Side-chain replacements in a minibinder against a DUF3310 protein

The target was a DUF3310 domain-containing protein from Caudoviricetes.

Target sequence: MTHDPVNHPDHYTSHPSGVECIEITRWLSFDVGNAVKYVWRAGLKEATEPAEDLGKARFYLLDMLGKLPSRNISPPPREAKHLLVRVITAESEQYGEDHPRVWFYRFIRDGMYPQALKELDEMLEDLGIGLEL

Starting binder sequence: QAEPKSLEELLAKTKDSSLKRLLTALFSNEAYPEGKASVLRFIRKKSPEFFEIILANFPQFKEIYEEYDGVDAADDEDEDEDDD

Structure prediction before any mutation:
Amino acid sequence: MTHDPVNHPDHYTSHPSGVECIEITRWLSFDVGNAVKYVWRAGLKEATEPAEDLGKARFYLLDMLGKLPSRNISPPPREAKHLLVRVITAESEQYGEDHPRVWFYRFIRDGMYPQALKELDEMLEDLGIGLEL
Amino acid sequence: QAEPKSLEELLAKTKDSSLKRLLTALFSNEAYPEGKASVLRFIRKKSPEFFEIILANFPQFKEIYEEYDGVDAADDEDEDEDDD
């Protein structure tokens, strides 16, 4: 079994699921896609400032929830849902099935964006970050 | 014993943190009915006993669960039905 270091450098392997972030976020709205992107980045081994990335993810979810009527935020389409299940499986193996990262991705998959925000807030609180009221 | 009438009484009946998260999501006024049906399916898989308690004591959730009657197919959910 050989790895192709030219096209897939070992030090920059993507998410453990083998899914690329863009494969999911291209199906999502701007705000939801950015929230996913920043939670994704915060979880990578190379992450240097995970609290800042989680804060950026929070900004985008708050922007969406504050600007859109509660009725109109569609859940991810089936193409994204299938990939999110793979991500959830890999995250569960890495962090434990009860970790807020895992619950964040479950709630994104199911279109439960206010609940995803609550899980993101828990991640920030676990890092000792105070949340604005 | 006493039948639970609230989220707090349900939360008092378990120490399982995953179940507590699911219960909190289920009772959120902000959650959409389709998402609540997904949560109910997850609760059913995780604790059939708790699922039965919920449906017996909270008719609104029984109605949501029944409205998504195809939810039993969702236990096999990663179906690739892109055409349909």

All structures and binding outcomes described here were computational predictions, and none was measured.

1. Replacing binder Leu22 with Asn and Glu30 with Leu sent computed binding sharply down. Leu22 had rested against target Trp103 and Glu30 against target Pro114, and the variant could not be placed reliably. A polar amide was probably a poor partner for the indole ring, although either replacement could have been responsible. The starting design remained the parent sequence.

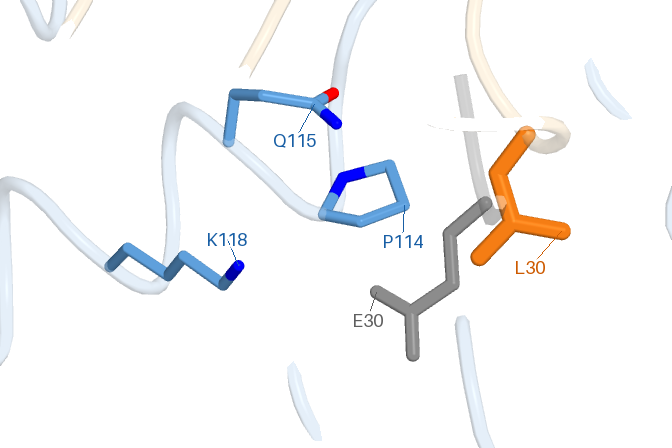
Binder Glu30 to Leu, with the old side chain in gray, the new one in orange, and target Pro114, Gln115 and Lys118 in blue. Only one of the repeated predictions is pictured each time, with dashes for its possible hydrogen bonds; only those that persist from model to model count as bonds in the text.

2. With Arg21 to Phe and Ala31 to Ile, the binder was far less likely to bind, by the model. Arg21, on its second helix, had lain against target Trp103 and formed salt bridges with target Glu119 and Glu122, whereas loop residue Ala31 only grazed target Met112. No dependable complex emerged, plausibly because a phenyl ring cannot pair with carboxylates. Neither replacement was kept.

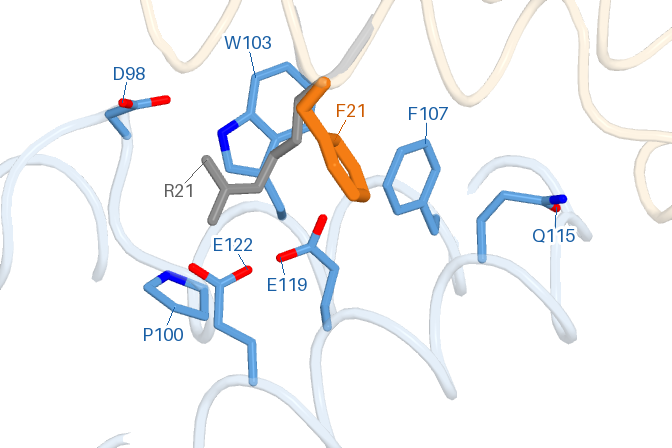
Binder Arg21 to Phe, overlaid on the parent pose near target Trp103, Glu119 and Glu122.

3. Arg21 to Thr together with Ala25 to Trp greatly decreased predicted affinity and was discarded. Threonine lacked the reach and charge for the salt bridges, and tryptophan put a large ring where a methyl group had fitted against target Phe107 and Gln115. Either could explain why the binding mode became uncertain.

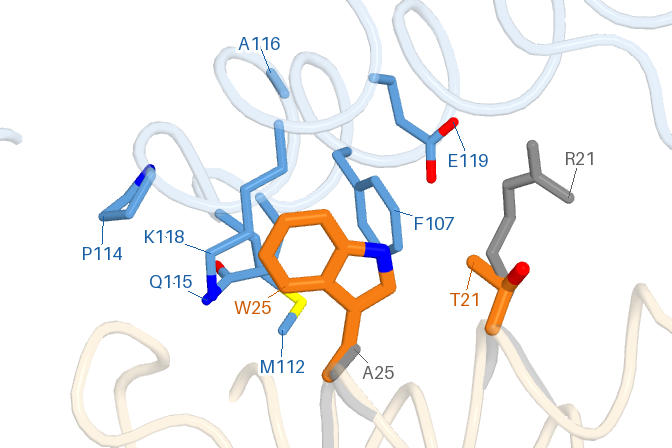
Binder Arg21 to Thr and Ala25 to Trp, overlaid on the parent pose near target Phe107, Gln115 and Glu119.

4. The pair Arg21 to Leu and Asp80 to Arg was far inferior by the score, and the parent sequence stood. Asp80, in the binder's acidic tail, had no lasting partner, so the absence of a credible complex pointed more toward position 21. Leucine offered hydrocarbon to target Trp103 but no charge to the neighboring glutamates.

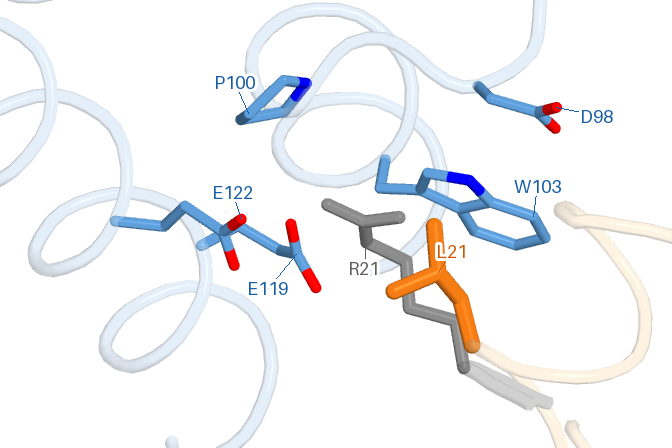
Binder Arg21 to Leu, with target Trp103, Glu119 and Glu122.

5. On changing Ala31 to Gly and Glu34 to Gln, computed binding went up. Both positions stayed peripheral: Gly31 brushed target Pro114 and Gln115 as well as Met112, and Gln34, on the third helix, brushed target Pro75 as well as Lys81. Elsewhere, binder Tyr32 and Ser38 settled against target Tyr113 and Asp110, respectively, and binder Asp72 paired with target Lys81, while binder Glu77 lost its salt bridge to target Arg109. A more flexible loop may have allowed this adjustment, but the replacements were not tested separately. The variant became the parent sequence.

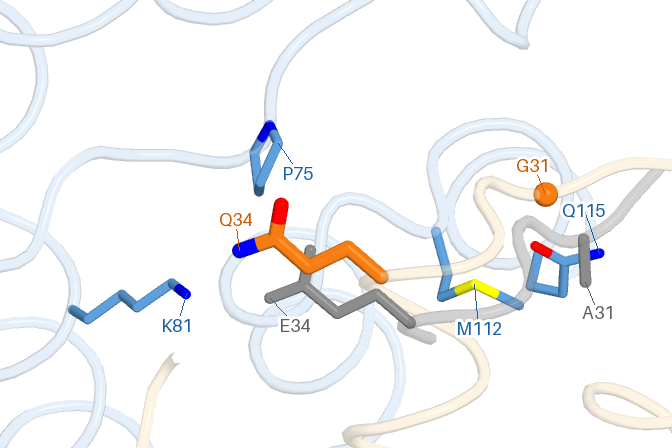
Binder Ala31 to Gly and Glu34 to Gln, with target Pro75, Lys81, Met112 and Gln115.

6. Arg21 to Glu, combined with Asp84 to Asn, was expected to reduce affinity severely and was dropped. The binder's terminal Asp84 had made no persistent contact, whereas reversing the charge at position 21 would set a carboxylate beside target Glu119. That repulsion was the likelier reason no convincing arrangement was found.

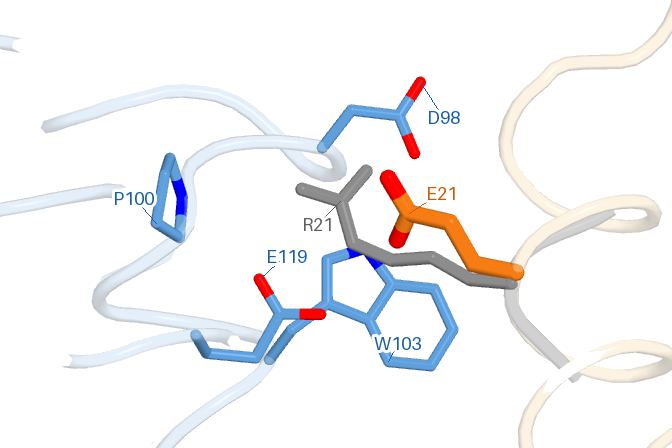
Binder Arg21 to Glu, overlaid on the parent pose near target Asp98, Trp103 and Glu119.

7. After Ser17 to Met and Thr24 to Ala, both on the second helix, predicted affinity decreased. Ser17 had donated a hydrogen bond to target Asp98 and Thr24 had just reached target Lys118; neither new residue held a contact. Binder Tyr32, Phe42 and Asp75 also lost their respective interactions with target Tyr113, Trp103 and Arg78. Removing the serine hydroxyl may have loosened the fit, and the parent sequence was retained.

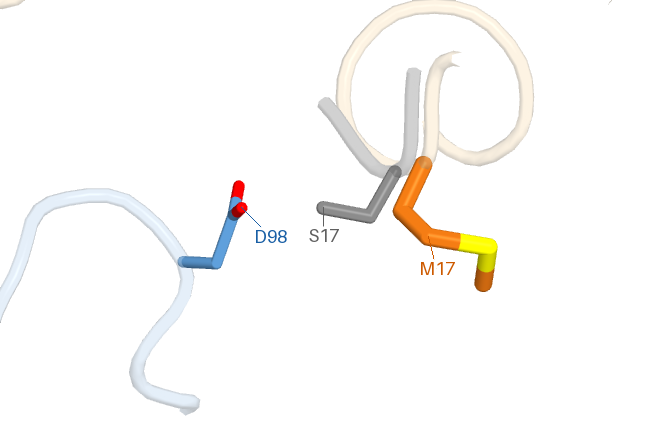
Binder Ser17 to Met, with target Asp98.

8. Lys36 to Gln with Asp80 to Ser left the design much less likely to bind, by the model, and was not adopted. Lys36, on the third helix, had leaned on target Met112, presumably through its methylene groups, and glutamine offered less nonpolar surface. Asp80 had no regular partner, but without a trustworthy structure a role for its charge could not be excluded.

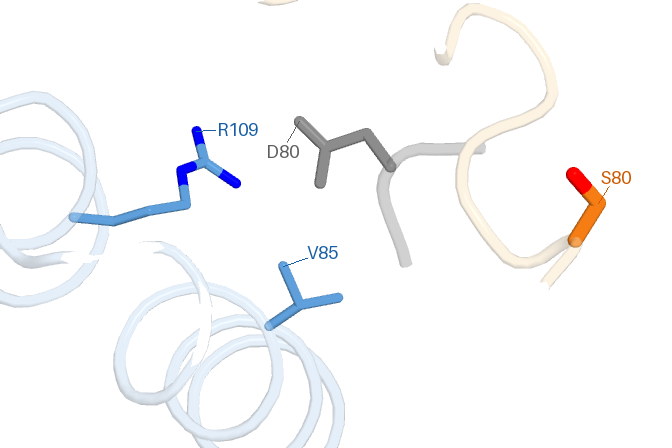
Binder Asp80 to Ser, overlaid on the parent pose near target Val85 and Arg109.

9. When Ala25 to Phe was paired with Asp80 to Leu, computed binding went down steeply. Ala25 had sat directly against target Phe107, and the variant found no well-defined position. Crowding by the added ring was a reasonable inference, although the tail also lost a charge. Both replacements were set aside.

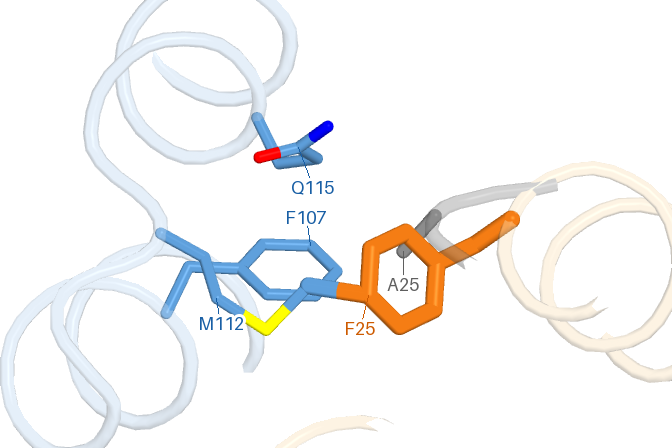
Binder Ala25 to Phe, with target Phe107, Met112 and Gln115.

10. Ala25 to Ser and Asp72 to Ser proved far inferior by the score, leaving the parent sequence in place. The first would bring a hydroxyl up to the ring of target Phe107, and the second removed the carboxylate that had paired with target Lys81. No reliable complex was available to distinguish these costs, but position 25 may have needed to be nonpolar as well as small.

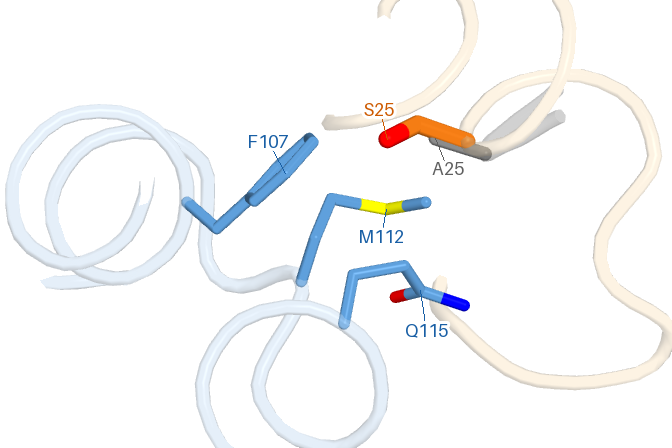
Binder Ala25 to Ser, overlaid on the parent pose near target Phe107, Met112 and Gln115.

11. Leu22 to Ala with Phe42 to Ile was expected to reduce affinity and was not carried forward. Both smaller side chains still met target Trp103, probably covering less of it, and position 42, on the third helix, no longer reached target Arg106. Binder Ser38 gained a hydrogen bond to target Asp110, but binder Tyr32 left target Tyr113, and binder Asp16 came close to the like charge of target Asp98.

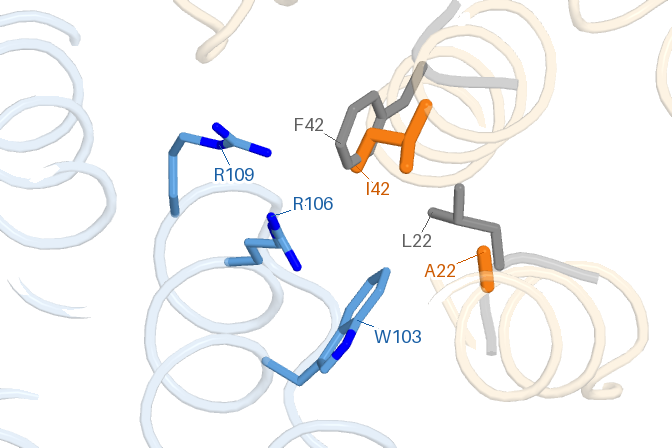
Binder Phe42 to Ile and Leu22 to Ala, with target Trp103, Arg106 and Arg109.

12. With Arg21 to Gln and Asp80 to Glu, predicted affinity decreased greatly, and the variant was rejected. Its placement on the target was uncertain. Because the tail replacement preserved charge at a position without a fixed partner, this step suggested that a neutral amide could not substitute for arginine beside target Trp103 and Glu119.

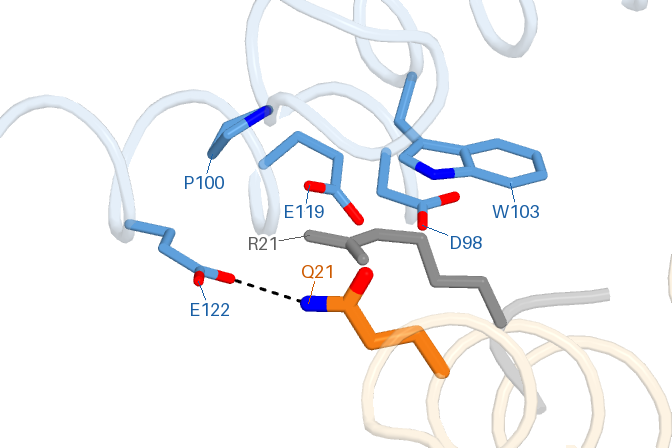
Binder Arg21 to Gln, with target Trp103, Glu119 and Glu122.

13. Tyr32 to Pro and Phe42 to Gln sent computed binding sharply up. Tyr32 had hydrogen-bonded to the backbone of target Ser70 and Ile73 and lain against target Arg71, Asn72, Ile73 and Tyr113. Proline instead nestled against target Arg71, Pro75 and Gly111, and the backbone of binder Gly31 now bonded to target Ser70. Position 42 exchanged packing against target Trp103 and Arg106 for hydrogen bonds to target Arg109 and Asp110, and binder Ser38 also bonded to that aspartate. Proline may have set the loop's shape while the amide suited its charged neighbors, though their shares of the gain were unknown. Both entered the parent sequence.

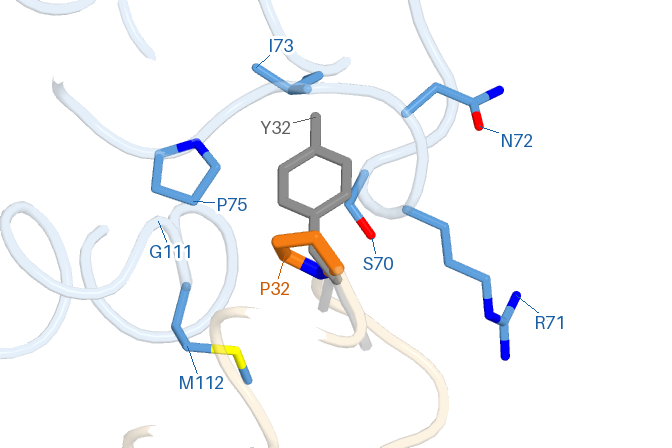
Binder Tyr32 to Pro, with target Ser70, Arg71, Pro75 and Gly111.

14. Gln34 to Arg with Lys36 to Trp left predicted affinity essentially unchanged. Arginine lay more fully against target Pro75 than glutamine had, and tryptophan took over the contact with target Met112. This was consistent with position 36 supplying nonpolar surface more than charge, unless the two effects cancelled. The parent sequence stayed as it was.

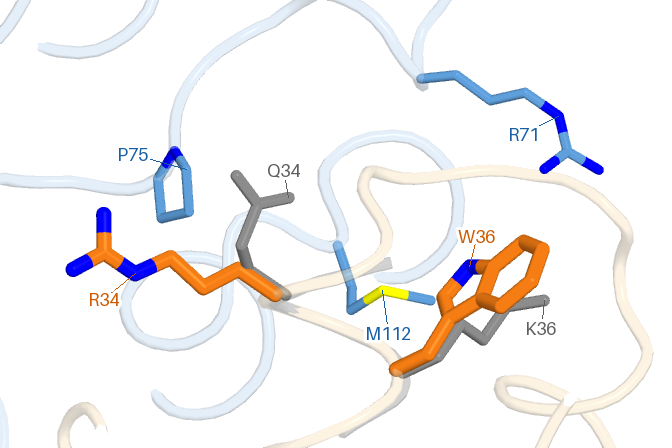
Binder Lys36 to Trp and Gln34 to Arg, with target Arg71, Pro75 and Met112.

15. The variant carrying Ser18 to Phe and Pro32 to Phe was less likely to bind, by the model, and was not kept. Phe18 touched target Glu97, Trp103 and Arg106 but gave up serine's hydrogen bond to target Asp98. Phe32 stayed against target Pro75 and Gly111 while trading target Arg71 for Ile73 and Ser74. Binder Gly31 lost its bond to target Ser70, and binder Ala25 and Ser38 lost packing with target Gln115 and Asp110, respectively. The bulky rings appeared to disturb the surrounding fit.

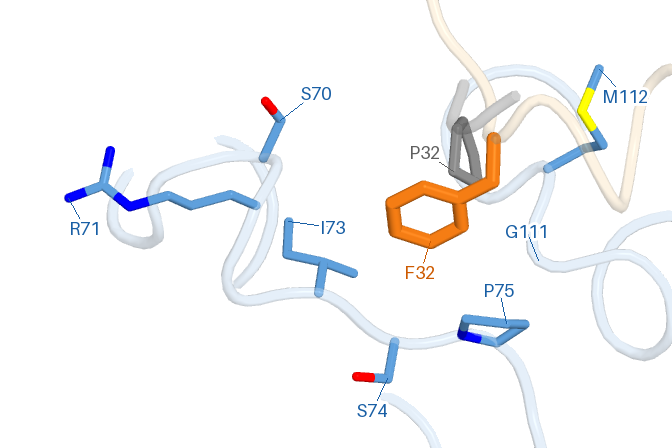
Binder Pro32 to Phe, with target Arg71, Ile73, Ser74, Pro75 and Gly111.

16. Gly35 to Val and Gln42 to Ile were together far inferior by the score and were discarded. Gly35, on the third helix, had skimmed target Asp110 and Met112, where a branched side chain might not fit. Isoleucine could not reproduce glutamine's hydrogen bonds to target Arg109 and Asp110. With no secure model of the complex, both explanations remained open.

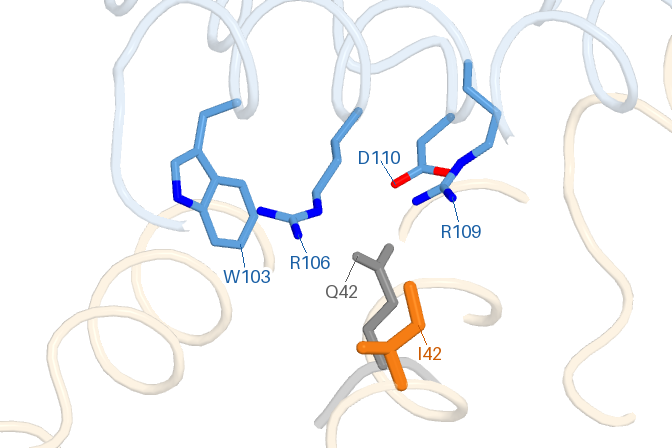
Binder Gln42 to Ile, overlaid on the parent pose near target Trp103, Arg106, Arg109 and Asp110.

17. Ala74 to Val with Asp78 to Glu was expected to enhance affinity, and both were retained. Neither tail position had engaged the target consistently. Val74 now rested against target Lys81 and His82, with its backbone hydrogen-bonded to target Arg109, while Glu78 remained free. Binder Asp72 gained packing against target Arg78 and a backbone hydrogen bond to target Lys81, and binder Asp76 formed a salt bridge with target Arg106, although binder Gln42 lost its bond to target Arg109. The contacts suggested that valine helped seat the acidic tail on a basic surface, but it was not tested alone.

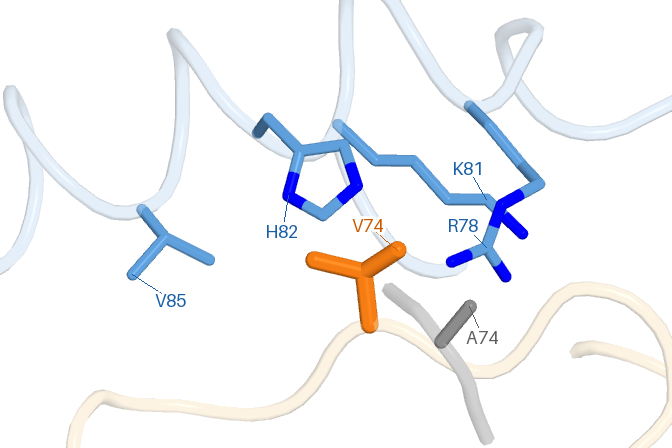
Binder Ala74 to Val, with the earlier binder overlaid on the new pose near target Arg78, Lys81, His82 and Val85.

The best design came from step 17 and was far superior to the start by the score, with a confidently predicted interface. It carried Ala31 to Gly, Tyr32 to Pro, Glu34 to Gln, Phe42 to Gln, Ala74 to Val and Asp78 to Glu.

Final binder sequence: QAEPKSLEELLAKTKDSSLKRLLTALFSNEGPPQGKASVLRQIRKKSPEFFEIILANFPQFKEIYEEYDGVDAVDDEEEDEDDD

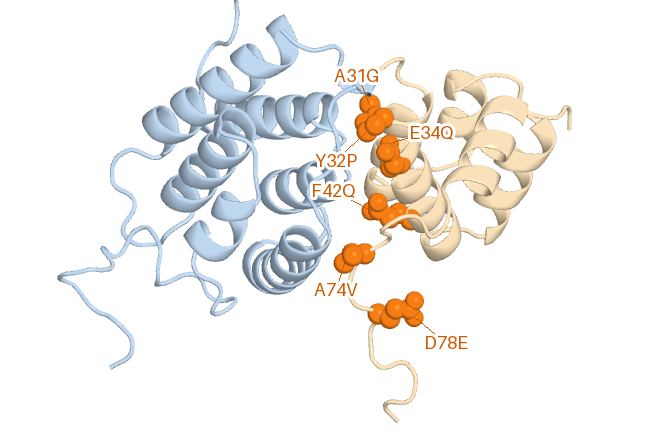
The final complex, with the target in pale blue, the binder in pale orange, and side chains that differ from the start as orange spheres.

Because replacements came in pairs, preferences at single positions were inferences. On the binder's second helix, the predictions favored the original residues: small hydrogen-bond donors at 17 and 18 for target Asp98, arginine at 21 for target Trp103 and Glu119, leucine at 22 for the same tryptophan, and alanine at 25 against target Phe107. In the following loop and helix, they favored Gly31 and Pro32 beside target Ser70 and Arg71, Gln34 by target Pro75, nonpolar surface at 36 for target Met112, and polar Ser38 and Gln42 for target Asp110. In the tail, they favored a small hydrophobic residue at 74 among acidic residues facing the target's basic side chains. The predictions weighed against losing the positive charge at binder position 21, shrinking 22 or making it polar, adding bulk at 18, 25, 32 or 35, placing a hydroxyl at 25, and putting isoleucine at 42.